# Side-chain swaps in a minibinder against a blue copper domain protein

The target is a blue (type 1) copper domain protein from Thermaceae.

Target sequence: MKYGVLLALLLMACAPTTTAPSPTATPPVTQVQVALVDFEFRPATLQIAPGTTVVFKNQGQAPHTVTDGAGRFDSGNLAPGAEFRYTFQAPGAYQIYCKIHPYMTLSLQVGP

Starting binder sequence: PKKYRVINKKDGKTVPLSELSAIAKKALRDDFNLNVDGEAIIPESDEERMERLIRMLAKSNGLPKGQEIVLEEVQ

Backbone model:
Amino acid sequence: MKYGVLLALLLMACAPTTTAPSPTATPPVTQVQVALVDFEFRPATLQIAPGTTVVFKNQGQAPHTVTDGAGRFDSGNLAPGAEFRYTFQAPGAYQIYCKIHPYMTLSLQVGP
Amino acid sequence: PKKYRVINKKDGKTVPLSELSAIAKKALRDDFNLNVDGEAIIPESDEERMERLIRMLAKSNGLPKGQEIVLEEVQ
């Protein structure tokens, strides 16, 4: 006896809901911009959390550098329109300056 | 463009290039072509930049001790 009892079982099967994860929105990026103008950092003081990326952009007409006073990094010469990105992991105070214009300084505090 | 001179704010006298500190002399000469008499031809677009430089030099003690300087348009 080969009758259609199998059809009744088909009506009870929910299609498995294949929920593909929606494309994940871009995770929040912890970024802060600092402009280099002639002849100052803007802002000239900054407080950030550890893991923050700072995007330094030369918006002036002169070349500038982003140089750590303790020697942890140095962008080298940034031409007008150039950028330097650095991610600050270690908490503490950073004194940042331009080697070309040493009177150009940024006081940056990372963390807690 | 306009002609400017660097003057001592306290007495109104022009400050020659030779009376500036080594840092201030280099900065004003290299970035703004300040001549030996303390004068420069400055495009209007550069006026704010030169004023910012003078402010930063004063903040950093890059000027001679007790010398406060400002820009004055000549004519």

All structures and binding outcomes described here are computed predictions rather than measurements.

## 1. F32L and R49Y

F32L with R49Y on the target: a large predicted impairment. In the starting design, which is the first parent, binder F32 in helix 1 rests against target F39, while binder R49 in helix 2 forms a salt bridge with target D38 and contacts target Q61. The variant has no reliable placement on the target. It removes both an aromatic ring and a positive charge, and either loss could be responsible. The parent is kept.

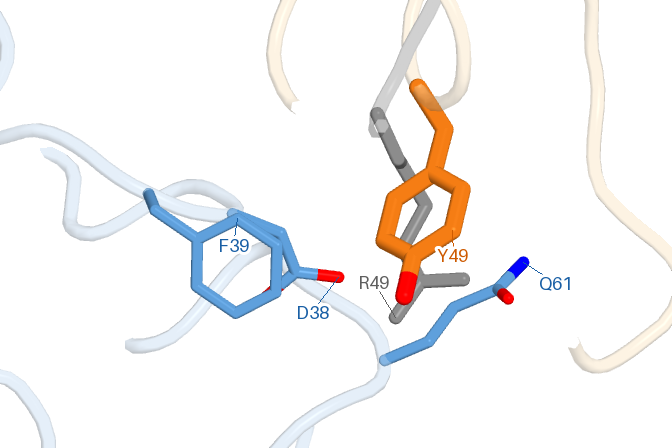
R49Y beside target D38, F39 and Q61, with the old side chain in gray, the new one in orange and target residues in blue. The close-ups each come from a single predicted structure, whose polar contacts are dashed; the text follows the consensus of the predictions, so the two can differ.

## 2. M56K and S60F

Predicted consequence of M56K with S60F: greatly weakened binding. In helix 2 of the parent, M56 only grazes target F39, E40 and Y103, and S60 lies against target Y103. No dependable complex emerges for the variant. A lysine near aromatic rings or a bulkier residue at position 60 could be unfavorable, but the pair does not separate these possibilities. Neither swap is retained.

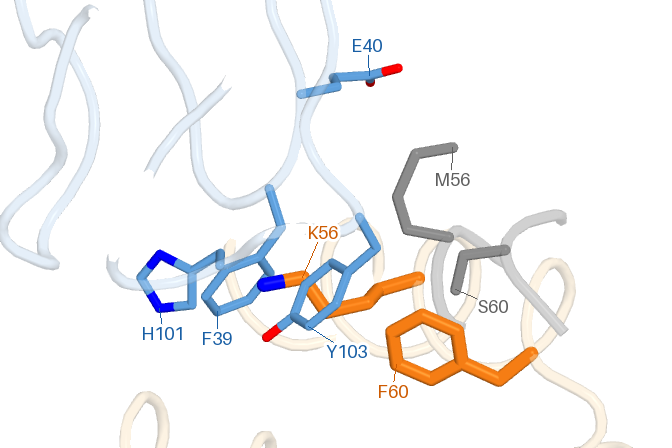
M56K and S60F laid onto the parent's pose, with target F39, E40, H101 and Y103.

## 3. N35D

In this binder, N35D is predicted to boost binding. Neither asparagine nor aspartate at this loop position makes a persistent target contact. Elsewhere, binder R49 loses its packing against target D38 but keeps the salt bridge. The contacts do not explain the gain. The variant becomes the parent.

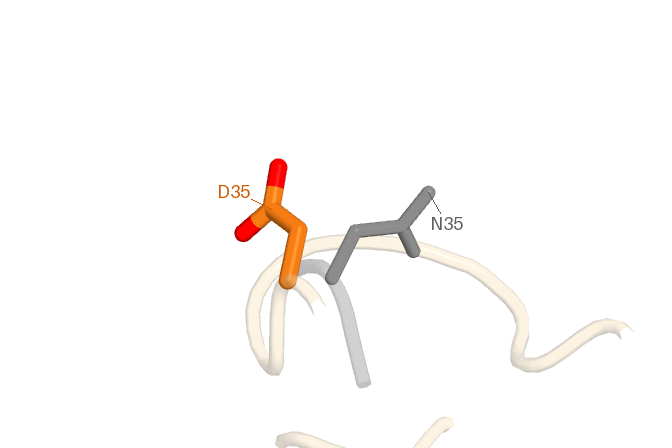
N35D, with no target residue near enough to be drawn.

## 4. E39D and M56G

E39D with M56G on the target: a predicted improvement. Binder position 39 lies in a loop and has no lasting target contact with either acid. Binder M56, which in this parent lies against target F39, E40 and Y103, becomes a glycine that only brushes Y103. Removing the side chain may let helix 2 settle more comfortably on the target, although neither swap is tested alone. Both are carried forward.

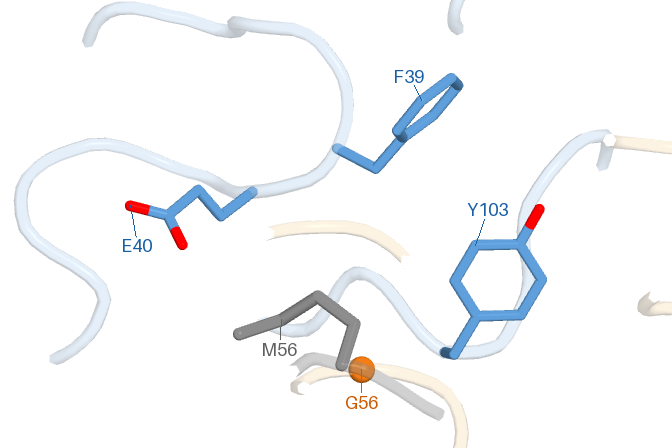
M56G with target F39, E40 and Y103.

## 5. D31S and S60Y

Computed consequence of D31S with S60Y: weakened binding. In helix 1, binder S31 keeps the aspartate's contact with target F39 and its hydrogen bond to target H101, but no longer packs against that histidine. Binder Y60 reaches target P102 as well as Y103. The binder also shifts, so that its I23 leaves target Y103 and its R52 loses packing against target D38 and E40. These losses plausibly outweigh the new contact, whichever swap causes them. The parent stands.

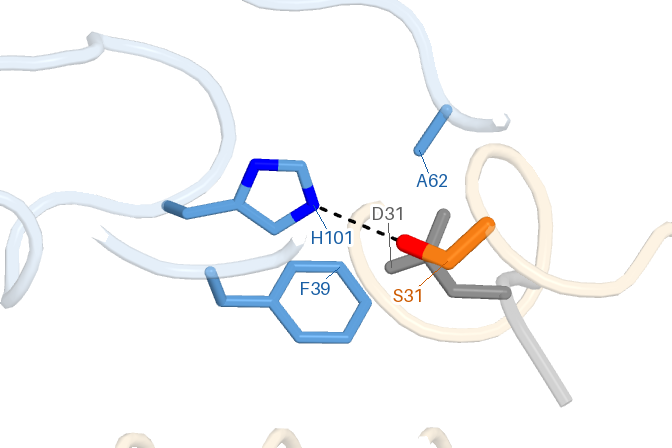
D31S with target F39, A62 and H101.

## 6. E51P

In this binder, E51P is predicted to reduce binding sharply. Binder E51 has no regular partner on the target, yet the variant lacks a well-defined bound position. Proline cannot donate a backbone hydrogen bond, so it probably distorts helix 2 between the binder's contact residues R49 and R52. The swap is discarded.

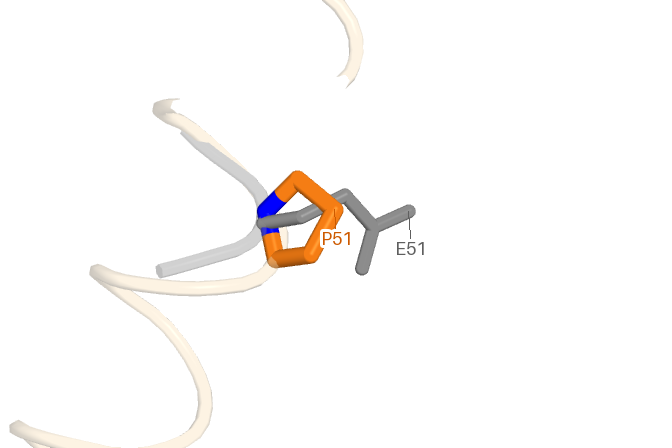
E51P, with no target residue within drawing range.

## 7. R49S

R49S on the target: a severe modelled impairment. The parent's R49 pairs with target D38 and leans on target Q61, whereas the serine variant finds no convincing way to dock. Serine is neutral and presumably too short to reach these partners. Arginine stays.

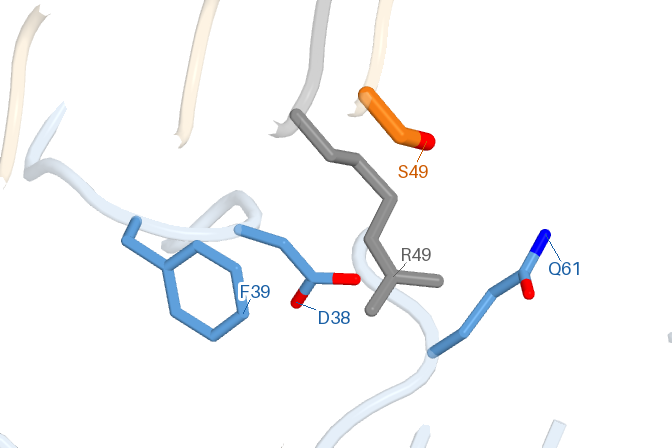
R49S with target D38, F39 and Q61.

## 8. R49M

Expected consequence of R49M: much weaker binding. Methionine preserves much of the length and flexibility of binder R49, but cannot form its salt bridge with target D38. The complex again cannot be modelled reliably, which suggests that reach without charge is insufficient here. The parent is unchanged.

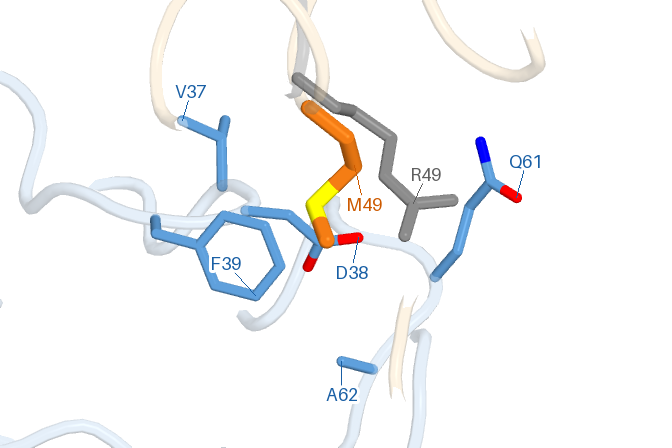
R49M laid onto the parent's pose, with target V37, D38, F39, Q61 and A62.

## 9. E47L

In this binder, E47L boosts predicted binding. Position 47 in helix 2 makes no sustained target contact before or after the swap, but nearby binder R49 gains packing against target F39. The benefit may be indirect, since leucine favors helices and removing a negative charge could alter how the arginine sits. This variant is the new parent.

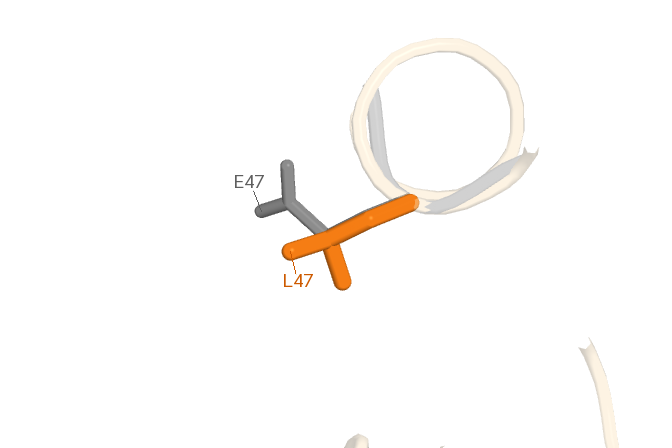
E47L, with no target residue close enough to show.

## 10. R52E

R52E on the target: a large computed impairment. Binder R52 in helix 2 donates a hydrogen bond to the backbone of target D38 and lies along target D38 and E40, despite the like charge of target R42 nearby. Glutamate gains a salt bridge with R42, but gives up the hydrogen bond and packing and brings negative charge close to E40. Binder R55 also loses its salt bridge with target E40, and binder R49 its contact with target F39. Complementing the target's acidic residues appears to matter more than pairing with its arginine. The swap is dropped.

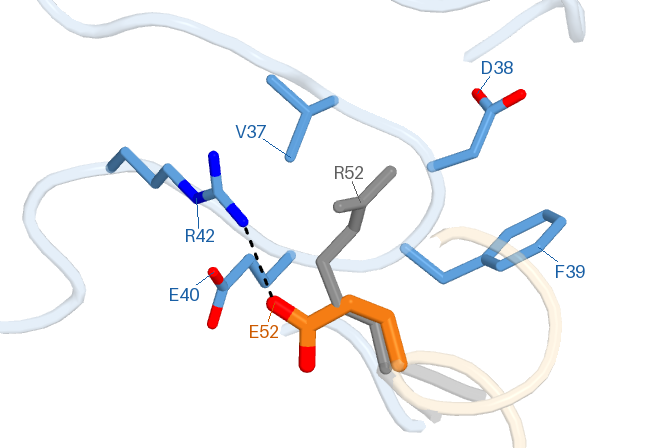
R52E with target V37, D38, F39, E40 and R42.

## 11. D31T

Modelled consequence of D31T: severely weakened binding. The parent's D31 touches target F39 and hydrogen-bonds to target H101, while the variant's placement is too uncertain to assign contacts. Threonine removes the charge and branches next to the helix backbone, either of which may spoil the approach to the histidine. Aspartate is retained.

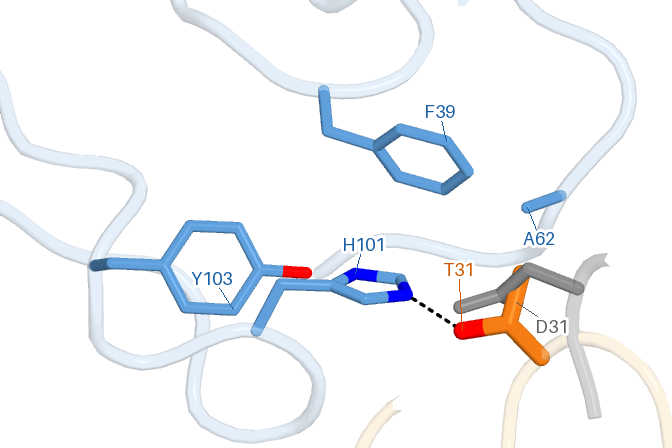
D31T with target F39, A62, H101 and Y103.

## 12. R49T

In this binder, R49T is expected to reduce binding greatly. Binder R49 now contacts target F39 and Q61 in addition to its salt bridge with target D38. With threonine, no credible binding mode is found. As with serine and methionine, loss of the ion pair is the likely cause. The parent is kept.

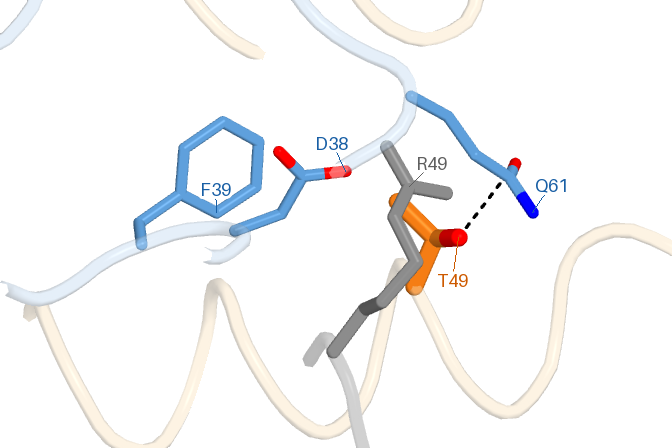
R49T with target D38, F39 and Q61.

## 13. L53F

L53F on the target: a major predicted impairment. Binder L53 in helix 2 sits against target F39 and Y103, and phenylalanine touches the same rings. However, the salt bridge between binder R55 and target E40 disappears. The larger, stiffer side chain gains no new partner and may fit the aromatic surface less well. Leucine remains.

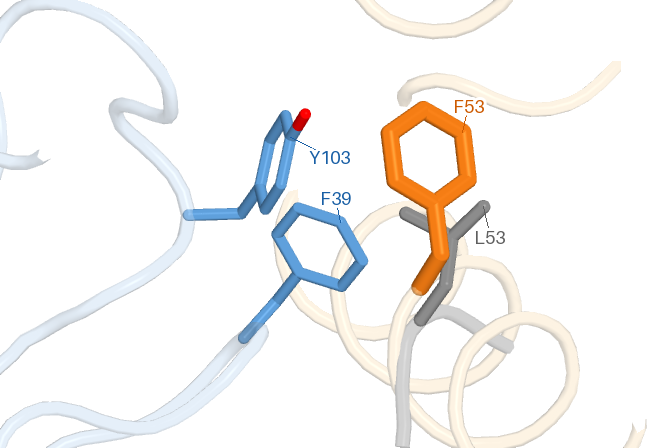
L53F with target F39 and Y103.

## 14. R52F

Predicted consequence of R52F: far weaker binding. Binder F52 still rests on target D38, but lacks the arginine's hydrogen bond to that residue's backbone and its contact with target E40. Added packing of binder D31 on target H101 and binder R49 on target D38 does not compensate. Together with R52E, this suggests a need for a long, positive hydrogen-bond donor. The swap is not adopted.

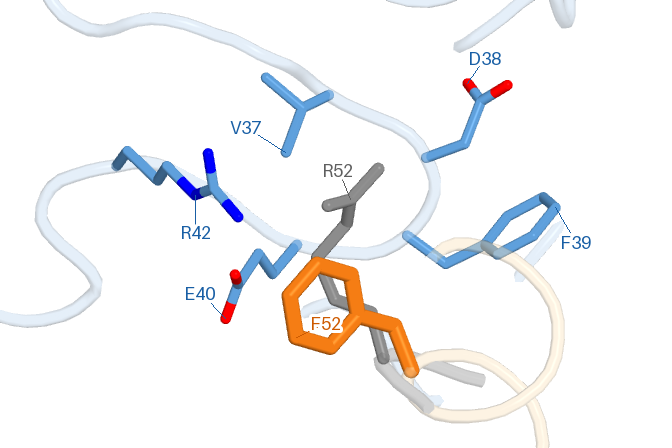
R52F with target V37, D38, F39, E40 and R42.

## 15. S60F

In this binder, S60F is modelled to boost binding. Binder S60, at the end of helix 2, touches only target Y103, whereas phenylalanine also covers target P102. Proline and tyrosine rings are good partners for an aromatic side chain, which may explain the gain even though binder R49 loses contact with target F39. The result casts suspicion on M56K in variant 2, although the parent differs there. S60F is carried forward.

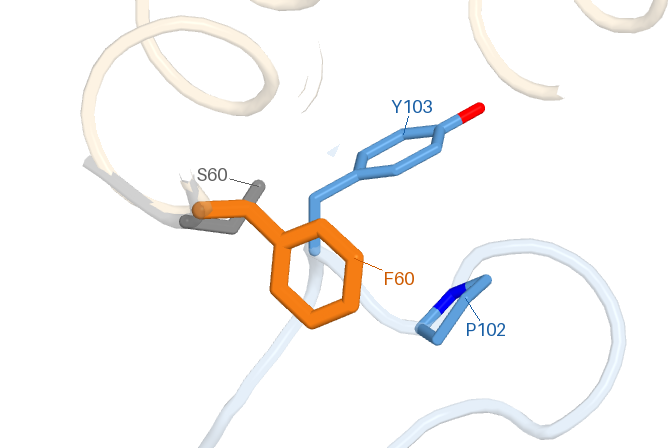
S60F with target P102 and Y103.

## 16. N61E

N61E on the target: a large expected impairment. Binder position 61 lies in the loop after helix 2, and neither residue engages the target consistently, so the contacts offer no explanation. Asparagine often supports the turn at a helix end, and its loss might disturb neighboring binder F60, but this is conjecture. The parent stands.

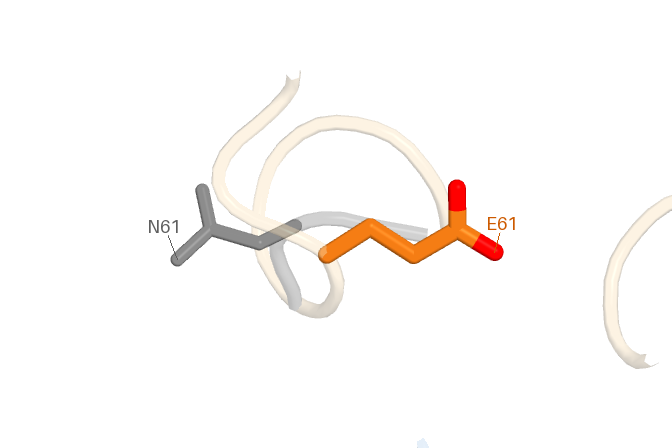
N61E, with no target residue near enough to appear.

## 17. L53F

Computed consequence of L53F, now in the parent carrying F60: weakened binding. Both side chains again contact target F39 and Y103, and this time no contact is lost elsewhere. The penalty is smaller than in variant 13, and the contacts do not account for it. Its recurrence suggests that leucine's shape suits the site better. The swap is again set aside.

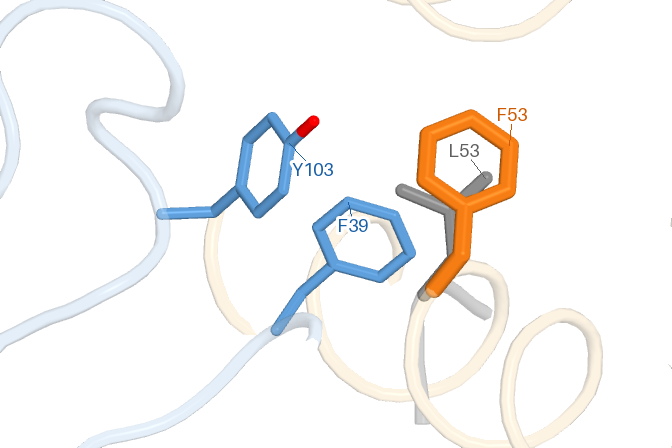
L53F beside target F39 and Y103.

## 18. F32H

In this binder, F32H strongly reduces predicted binding. The parent's F32 meets target F39, while the variant has no clearly determined position on the target. Histidine keeps a ring but is smaller and more polar, and probably makes a poorer partner for a nonpolar phenyl group. Phenylalanine is kept.

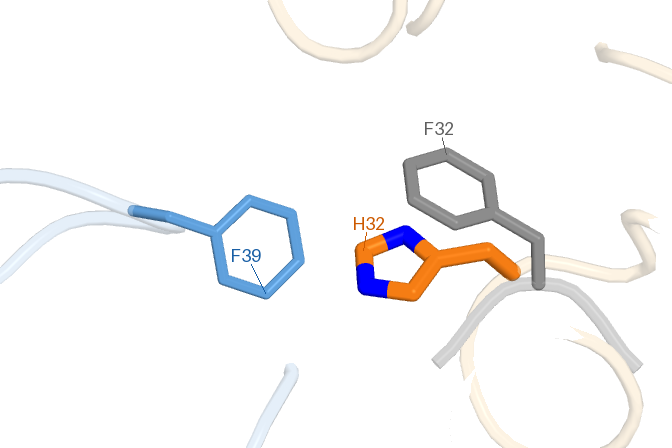
F32H laid onto the parent's pose, with target F39.

## 19. A27L

A27L on the target: a severe predicted impairment. Binder A27 in helix 1 makes only glancing contact with target Y103, while leucine presses against target H101 and Y103. In exchange, binder I23 and L57 both lose target Y103, and binder R55 loses its salt bridge with target E40. The added bulk seems to act as a wedge that displaces established contacts. The parent is retained.

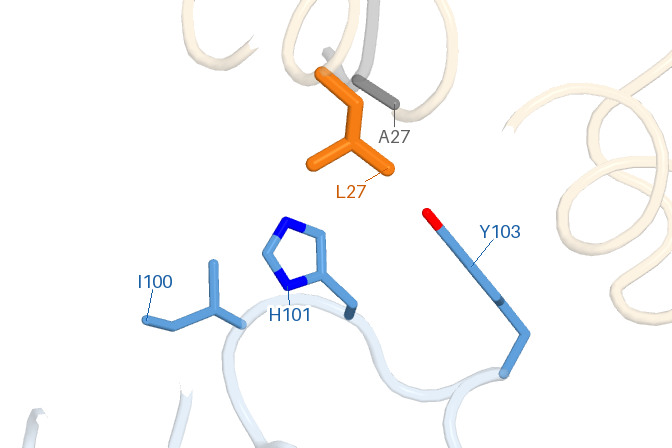
A27L with target I100, H101 and Y103.

## Final design and target preferences

The best design is variant 15, which carries N35D, E39D, E47L, M56G and S60F. It is predicted to bind far better than the starting design, and its interface is modelled with confidence.

Final binder sequence: PKKYRVINKKDGKTVPLSELSAIAKKALRDDFNLDVDGDAIIPESDLERMERLIRGLAKFNGLPKGQEIVLEEVQ

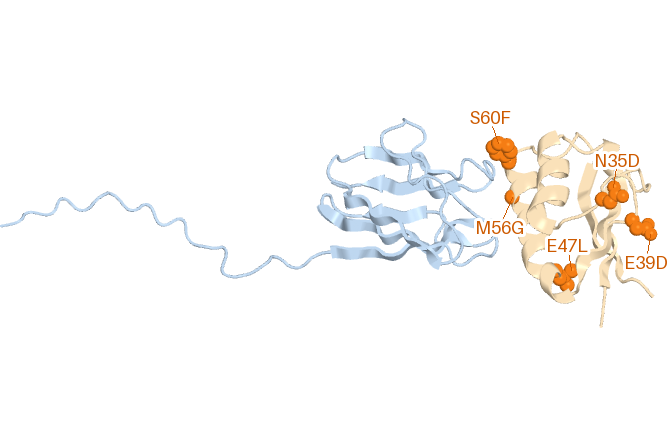
The final complex, with the target in pale blue, the binder in pale orange and side chains that differ from the start as orange spheres.

The predictions favor a closely fitted nonpolar surface over target F39, P102 and Y103. Binder F32 and L53 cover target F39, binder I23, L53, L57 and F60 surround target Y103, and I23 and F60 extend to target P102. Phenylalanine is preferred to histidine at binder position 32 and to serine at 60, whereas leucine is preferred to phenylalanine at 53 and alanine to leucine at 27. Glycine is accommodated at 56, although its own contribution is not isolated.

Around this surface, the predictions favor arginines facing the target's acidic residues: binder R49 pairs with target D38, binder R52 hydrogen-bonds to the backbone of that residue, and binder R55 pairs with target E40. They also favor aspartate at binder position 31 as the hydrogen-bond partner of target H101. In the binder, they argue against neutral residues at 49, acidic or aromatic residues at 52, extra bulk at 27 or 53, proline within helix 2 and glutamate at 61.